# Fitting a minibinder to a bacterial tyrosine phosphatase

How does a small protein grip a surface that mixes greasy side chains, exposed backbone and charge? Covering a nonpolar group releases water at a profit, but covering a polar one is costly unless it gets a new partner. That was the problem posed by this site on a bacterial protein-tyrosine-phosphatase, built mostly from loops and rich in tyrosine, histidine and arginine.

The target sequence was: MNYRVLLVCMGNICRSPTAEGVLRYFITINNLGDKVEVDSAGTHGYHVGEAPDSRTQRAASVRGYNLSQLRARKVARQDLDYFDLILAMDKSNLDNLQRMATPEQQKRLGLFMDYAKNFDDDEVPDPYYGLGHGFDLVLDMVEDASRGLIEEIKQKLGRS

The starting design, a minibinder of 89 residues, was: EEETIAFNFIDKNGNPLLLLEIDKEDGEIELDLPYKGKKLKRIKITEESLKKGKELLKKQKPKKVKNTLSVKQVISEKEVEKIVKKFVK

This is the structural model for those sequences.
């Protein structure tokens, strides 16, 4: 039995691969690797085939997350049926997902930061156009939301 | 049989100048000018606009992942205006 989570940002090179790597770490340390599947994708195809942004990889690596094998892809309509939960990094990402989803599929969509416990923000800011700032903030936010999300997943899977 | 053709037009330093995506499944073309902080337009695909998009692919080596073709290409700001005019008046 697999619970499947998709993490989505615009280009799938900064925020969503970070979220994938961090959430995968929490899945592993909670012994959920055979029960929970995580992936990431972008709302747009501008970077398909690219590894995550080097600044993103560097910041993640300092914290022990290896993102180097991830490659950007665009969300496919098949994803909207395959994944049980699809979480956007910001409201623009969510809007793009909603535009491609049927009303039934939209029930699986949400904002990633809704799972955060220590941030009131409902969006992960896009660090791509910054001057090297904001990558650590993304990691802080992603770690917090991932902790909250893993708690929610554990409750769903632990209920007999 | 690609469903999406995406262009990341950059300056010589790698900064995005024009983001252009032709999404056949959604029937839309999106243009953004990120260096101006402006999303330019979403417009409906026509046979003519799709043809123009495919012409931009010529002499390119796109990356392909599933149903998406992606091109990253260095252009000048004058070329941005020329490309935009192919899709938007």
């Amino acid at each position: 039995m697999n619970y499947r989570v998709l993490l989505v940002c615009m280009g799938n090179i900064c925020r969503s691969p970070t979220a994938e790597g961090v959430l995968r770490y929490f899945i592993t340390i909670n012994n959920l690797g055979d029960k929970v599947e995580v992936d990431s994708a972008g709302t747009h195809g501008y970077h398909v085939g690219e590894a995550p942004d080097s600044r993103t990889q560097r910041a993640a690596s300092v914290r022990g997350y290896n993102l180097s094998q991830l490659r950007a892809r665009k969300v496919a309509r098949q994803d909207l049926d395959y994944f049980d939960l699809i979480l956007a990094m910001d409201k623009s990402n969510l809007d793009n997902l909603q535009r491609m989803a049927t009303p039934e599929q939209q029930k699986r969509l949400g904002l990633f930061m809704d799972y955060a416990k220590n941030f009131d923000d409902d969006e992960v800011p896009d660090p791509y156009y910054g001057l090297g700032h904001g990558f650590d903030l993304v990691l802080d936010m992603v770690e917090d939301a991932s902790r909250g999300l893993i708690e929610e997943i554990k409750q769903k899977l632990g209920r007999s | 049989e690609e469903e999406t053709i995406a262009f990341n037009f950059i300056d010589k330093n790698g900064n995005p100048l024009l983001l252009l995506e032709i999404d056949k499944e959604d029937g839309e073309i999106e243009l953004d000018l990120p260096y101006k902080g402006k999303k330019l337009k979403r417009i409906k695909i026509t046979e003519e606009s799709l043809k123009k998009g495919k012409e931009l692919l010529k002499k390119q080596k796109p990356k392909k992942v599933k149903n998406t073709l992606s091109v990253k290409q260095v252009i000048s700001e004058k070329e941005v205006e020329k490309i935009v005019k192919k899709f938007v008046k």

All structures and effects on binding here were computed, and none was tested by experiment. Each trial applied one or more mutations to the running best, which at first was the starting design.

## The basic patch and the Tyr46 loop

We began with Asp26Leu, and carrying it, the binder was predicted to attach to the target more firmly. Asp26, in a binder loop, had formed a salt bridge with the target's Arg77. Leucine gave that up and only grazed the target's Arg99, so the contacts alone did not explain the gain. Perhaps the aspartate was dispensable, since the binder's neighboring Glu25 also paired with Arg77, and removing it eased repulsion within an acidic loop. This variant became the running best.

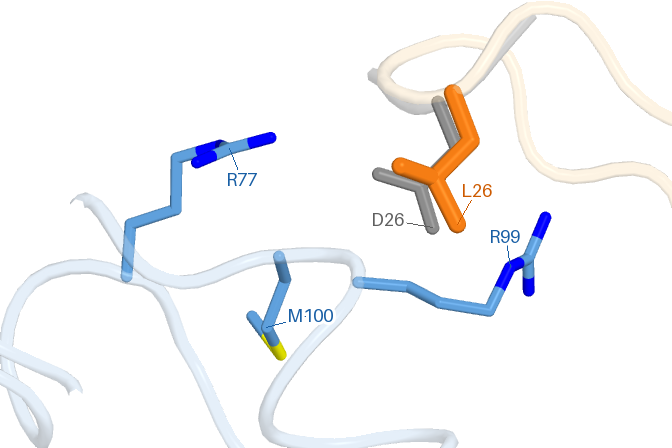
Asp26Leu with target Arg77, Arg99 and Met100, the old side chain in gray, the new one in orange and the target's residues in blue. These views use one predicted model apiece and draw its polar contacts as dashes; some don't hold up in repeat predictions, and the text doesn't count them.

For the Thr4Glu and Leu19Met variant, predicted affinity fell far below that of the running best. On the binder's first strand, Thr4 had rested against the target's Lys74 and hydrogen-bonded to it, whereas glutamate made a salt bridge. On the second strand, methionine lay against the target's Tyr46, as leucine had. The extra charge may have crowded the binder acids already around Lys74, or the more flexible methionine may have supported the ring less well. The trial could not separate the two, and both were dropped.

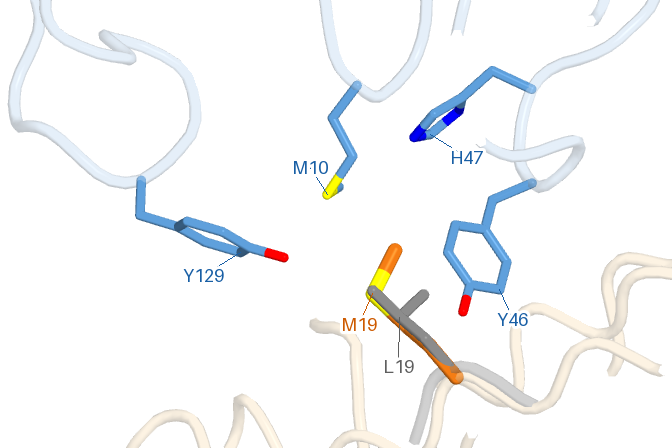
Leu19Met with target Met10, Tyr46, His47 and Tyr129.

With Val65Glu, modeled engagement of the target persisted essentially unchanged. Valine, on the binder's fifth strand, had leaned on the target's Val48. Glutamate kept that contact and also reached the target's Arg73, though without a salt bridge. Touching more of the target brought no evident benefit, and valine stayed.

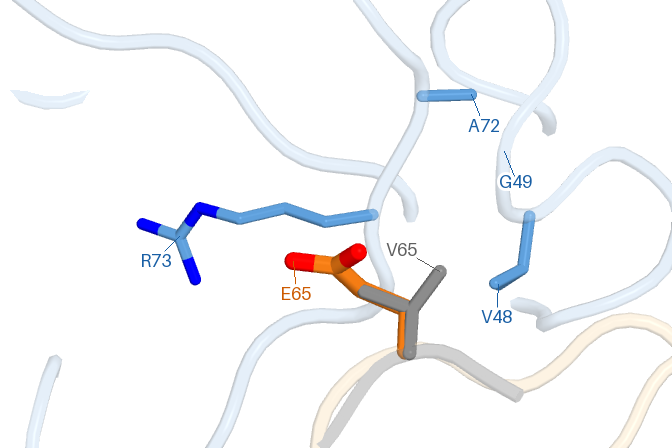
Val65Glu with target Val48, Gly49, Ala72 and Arg73.

The predicted outcome for Ala6Gln with Asn8Leu, both on the first strand, was a heavy loss against the running best. The binder's Ala6 had nestled against the target's Gly45 and Tyr46, while its Asn8 just brushed the target's Tyr46 and His47. The variant could not be placed reliably on the target, so its contacts were unknown. Glutamine plausibly needed more room than the alanine's niche offered, although the leucine may have contributed. Neither was kept.

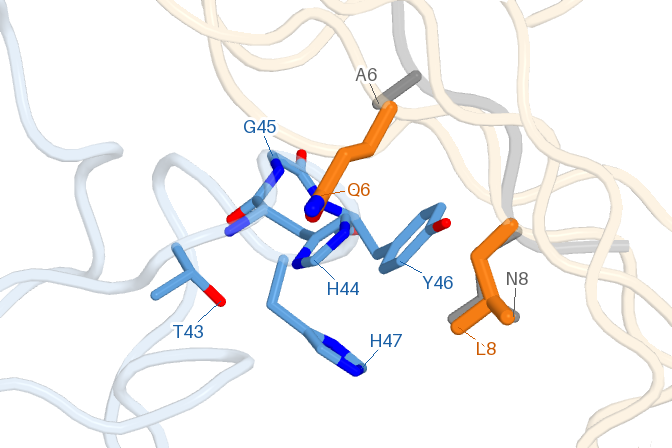
Ala6Gln and Asn8Leu, laid onto the earlier design's pose, with target Thr43, His44, Gly45, Tyr46 and His47.

## Around the target's Val48 and Met10

Carrying Ile43Leu and Lys63Ile, the binder was expected to hold on about as firmly as the running best. Position 43, on the fourth strand, had no lasting contact with the target in either form. Lys63, on the fifth, had skimmed the target's Val48, Gly49 and Glu50, and isoleucine skimmed only Val48 and Gly49. Both positions seemed peripheral, and the running best stood.

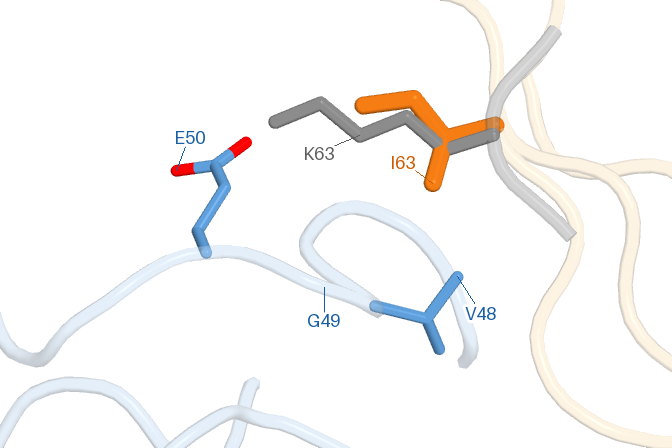
Lys63Ile with target Val48, Gly49 and Glu50.

For the Asp32Phe and Lys63Thr variant, computed affinity rose relative to the running best. Asp32, on the binder's third strand, had made no consistent contact, but phenylalanine settled against the target's Met10. Threonine at 63 kept a light touch on the target's Val48 and Gly49 and lost the one on Glu50. An aromatic ring suits methionine's polarizable, nonpolar side chain, which made the new packing the likelier explanation, though neither mutation was tried alone. Both went forward in the new running best.

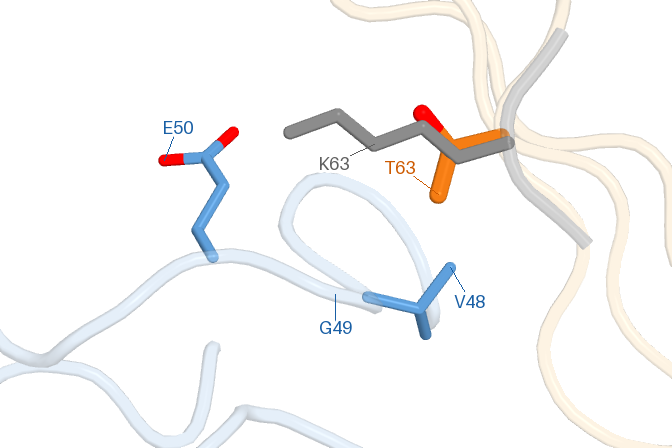
Lys63Thr with target Val48, Gly49 and Glu50.

## The binder's second strand and the target's Tyr46

With Leu19Phe, predicted engagement of the target waned. Leucine and phenylalanine both lay against the target's Tyr46, so the larger side chain found no new partner. Pairing aromatic rings can be favorable, but it depends on spacing and angle, and I would infer that the branched leucine fitted this spot better. Leucine was retained.

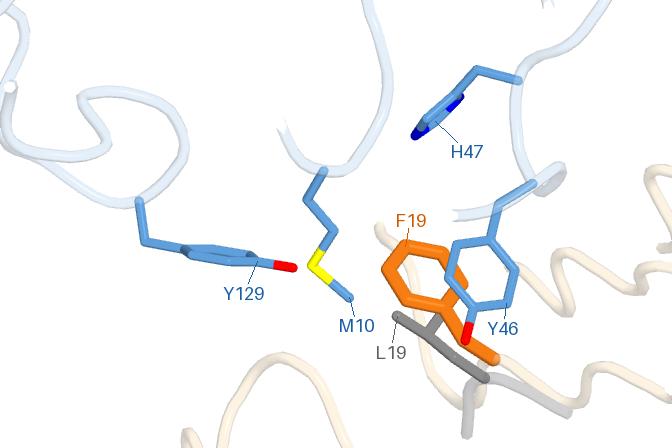
Leu19Phe with target Met10, Tyr46, His47 and Tyr129.

The computed outcome for Leu19Phe together with Glu81Asp was a loss against the running best. Phenylalanine again met the target's Tyr46, while position 81, in the binder's second helix, made no sustained contact with the target as either acid. The phenylalanine could have accounted for the result, and the pair was set aside.

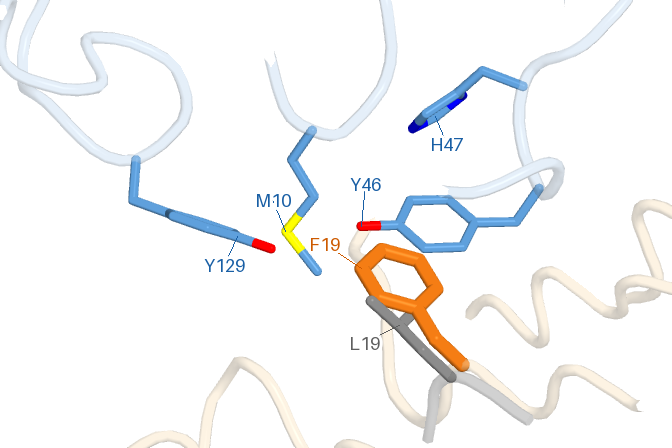
Leu19Phe in this trial, with target Met10, Tyr46, His47 and Tyr129.

Carrying Leu20Val, the binder was predicted to attach less firmly. Leu20, on the second strand, had only glanced off the target's Tyr46, and valine lost even that. Elsewhere, the binder's Phe32 stopped packing against the target's Met10. This suggested that Leu20 helped hold other side chains in position, so a residue could matter while hardly touching the target. The leucine stayed.

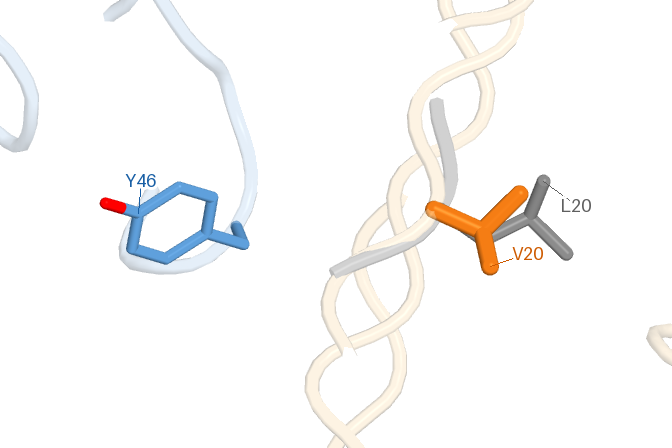
Leu20Val with target Tyr46.

For the Leu19Phe and Lys64Val variant, modeled affinity fell below the running best. Position 64, on the fifth strand, had no regular target partner before or after, and phenylalanine sat against the target's Tyr46. The binder's Leu26 now pressed against the target's Arg99, but any benefit was evidently too small to compensate. Neither mutation was adopted.

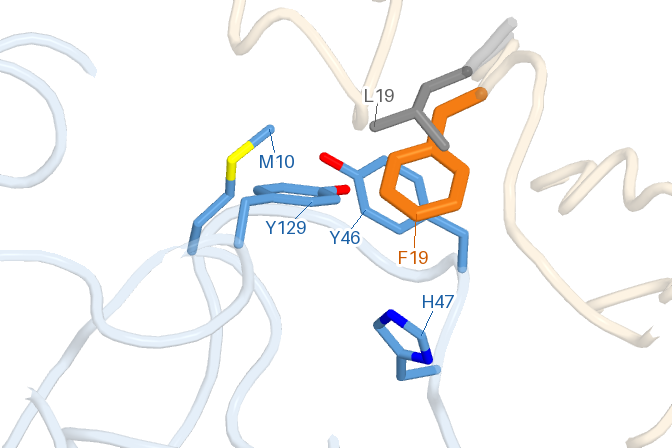
Target Met10, Tyr46, His47 and Tyr129 around the binder's Leu19Phe.

When Leu19Phe came with Leu57Ala, predicted engagement weakened relative to the running best. Position 57, in the binder's first helix, lacked a stable target contact in either form, while position 19 still met the target's Tyr46. This pair was discarded too. Phenylalanine had now fared worse alone and with each companion, which pointed to the ring as the shared cause.

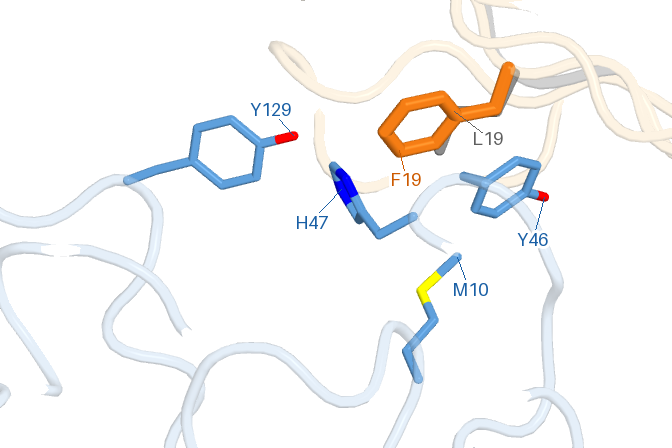
The binder's Leu19Phe beside target Met10, Tyr46, His47 and Tyr129.

## The rim and the target's Lys74 and Arg99

The predicted outcome for Leu40Lys, compared with the running best, was a wash. Leucine, on the fourth strand, had no persistent target contact, and lysine just reached the target's Ser92. The binder's Tyr35 also came to rest on the target's Tyr129. These additions gave no clear net advantage, so the mutation was left behind.

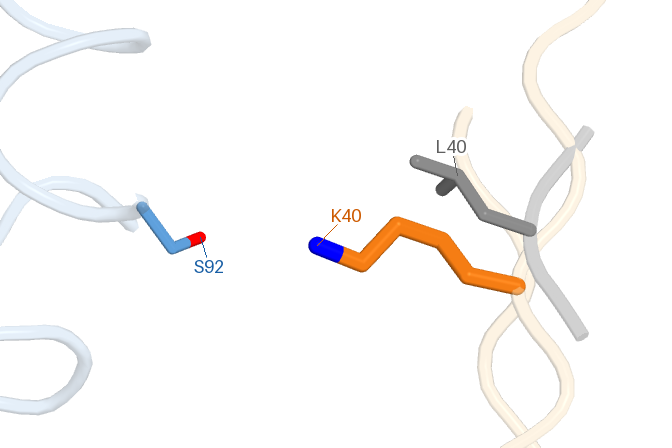
Leu40Lys with target Ser92.

Carrying Asp23Tyr, the binder was expected to attach far less firmly. Asp23, on the second strand, had formed a salt bridge with the target's Lys74. Tyrosine lay along that lysine but could not balance its charge, and the binder's Glu21 also lost its packing against the target's Tyr46. The salt bridge probably helped organize this whole region, and aspartate was kept.

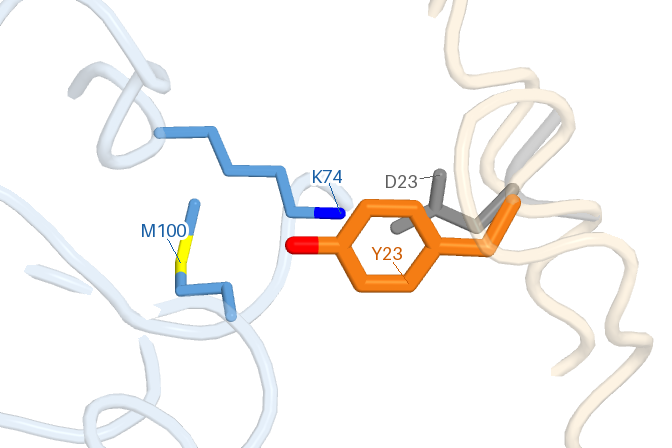
Asp23Tyr with target Lys74 and Met100.

For the Thr4Ile and Leu19Met variant, predicted affinity dropped steeply. In the running best, Thr4 rested on the target's Lys74, by now without the hydrogen bond, and Leu19 on the target's Tyr46. The variant yielded no trustworthy bound arrangement from which to read contacts, and it was rejected. Both replacements of Thr4 had come with Leu19Met, so the fault could have lain with losing threonine, gaining methionine, or both.

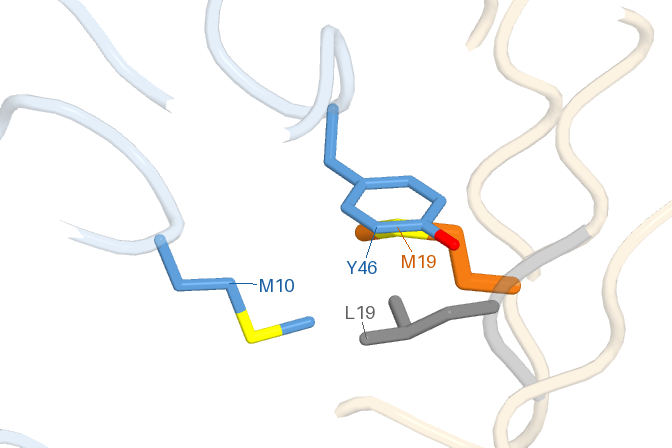
Leu19Met, laid onto the earlier design's pose, with target Met10 and Tyr46.

With Glu28Asp, modeled engagement waned sharply. This third-strand acid kept its salt bridge to the target's Arg99 despite being a methylene shorter, but contacts shifted elsewhere. The binder's Ala6 and Glu21 lost their packing on the target's Tyr46, as did its Pro34 on the target's Tyr129. Meanwhile, the binder's Asn8 gained packing and a backbone hydrogen bond with Tyr46, and its Leu19 met the target's His44. Keeping the bridge on a shorter arm may have pulled the binder out of alignment. Glutamate stayed.

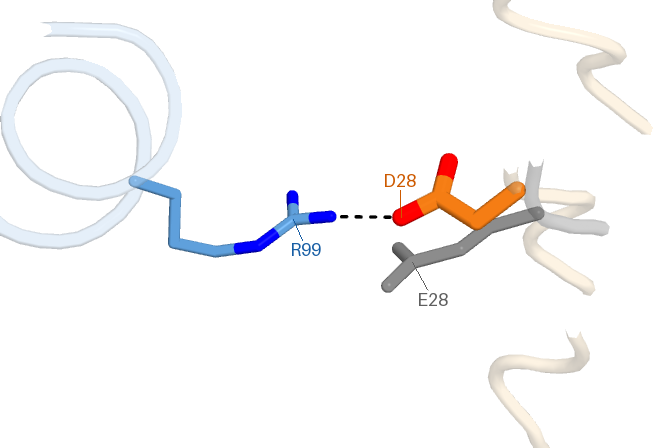
Glu28Asp with target Arg99.

## The interface as a whole

The best design overall carried Asp26Leu, Asp32Phe and Lys63Thr. It was predicted to bind far better than the starting design, and its interface was modeled with confidence.

Its sequence was: EEETIAFNFIDKNGNPLLLLEIDKELGEIELFLPYKGKKLKRIKITEESLKKGKELLKKQKPTKVKNTLSVKQVISEKEVEKIVKKFVK

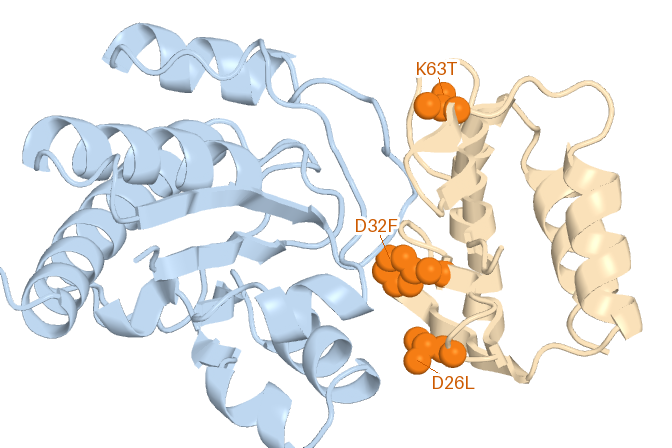
The whole final complex, with the target in pale blue, the binder in pale orange and the side chains changed by Asp26Leu, Asp32Phe and Lys63Thr as orange spheres.

So what did this target want? At its Gly45 and Tyr46, the predictions favored a close fit from the binder's small Ala6 and aliphatic Leu19, with Glu21 and Ser70 hydrogen-bonding to the target's backbone. Nonpolar packing extended outward, with the binder's Val65 and Thr68 on target Val48, its Pro16 and Pro34 on the target's Tyr128 and Tyr129 loop, and its aromatic Phe32 on target Met10.

For the target's basic residues, the favored design offered acids of suitable reach: Glu21 and Asp23 for Lys74, Glu25 for Arg77, and Glu28 for Arg99, with leucine preferred over another acid at binder position 26. The predictions argued against a ring at binder position 19 or 23 and against shortening Leu20 or Glu28. Less certainly, because those mutations came in pairs, they also favored leaving Thr4 alone and keeping position 6 small.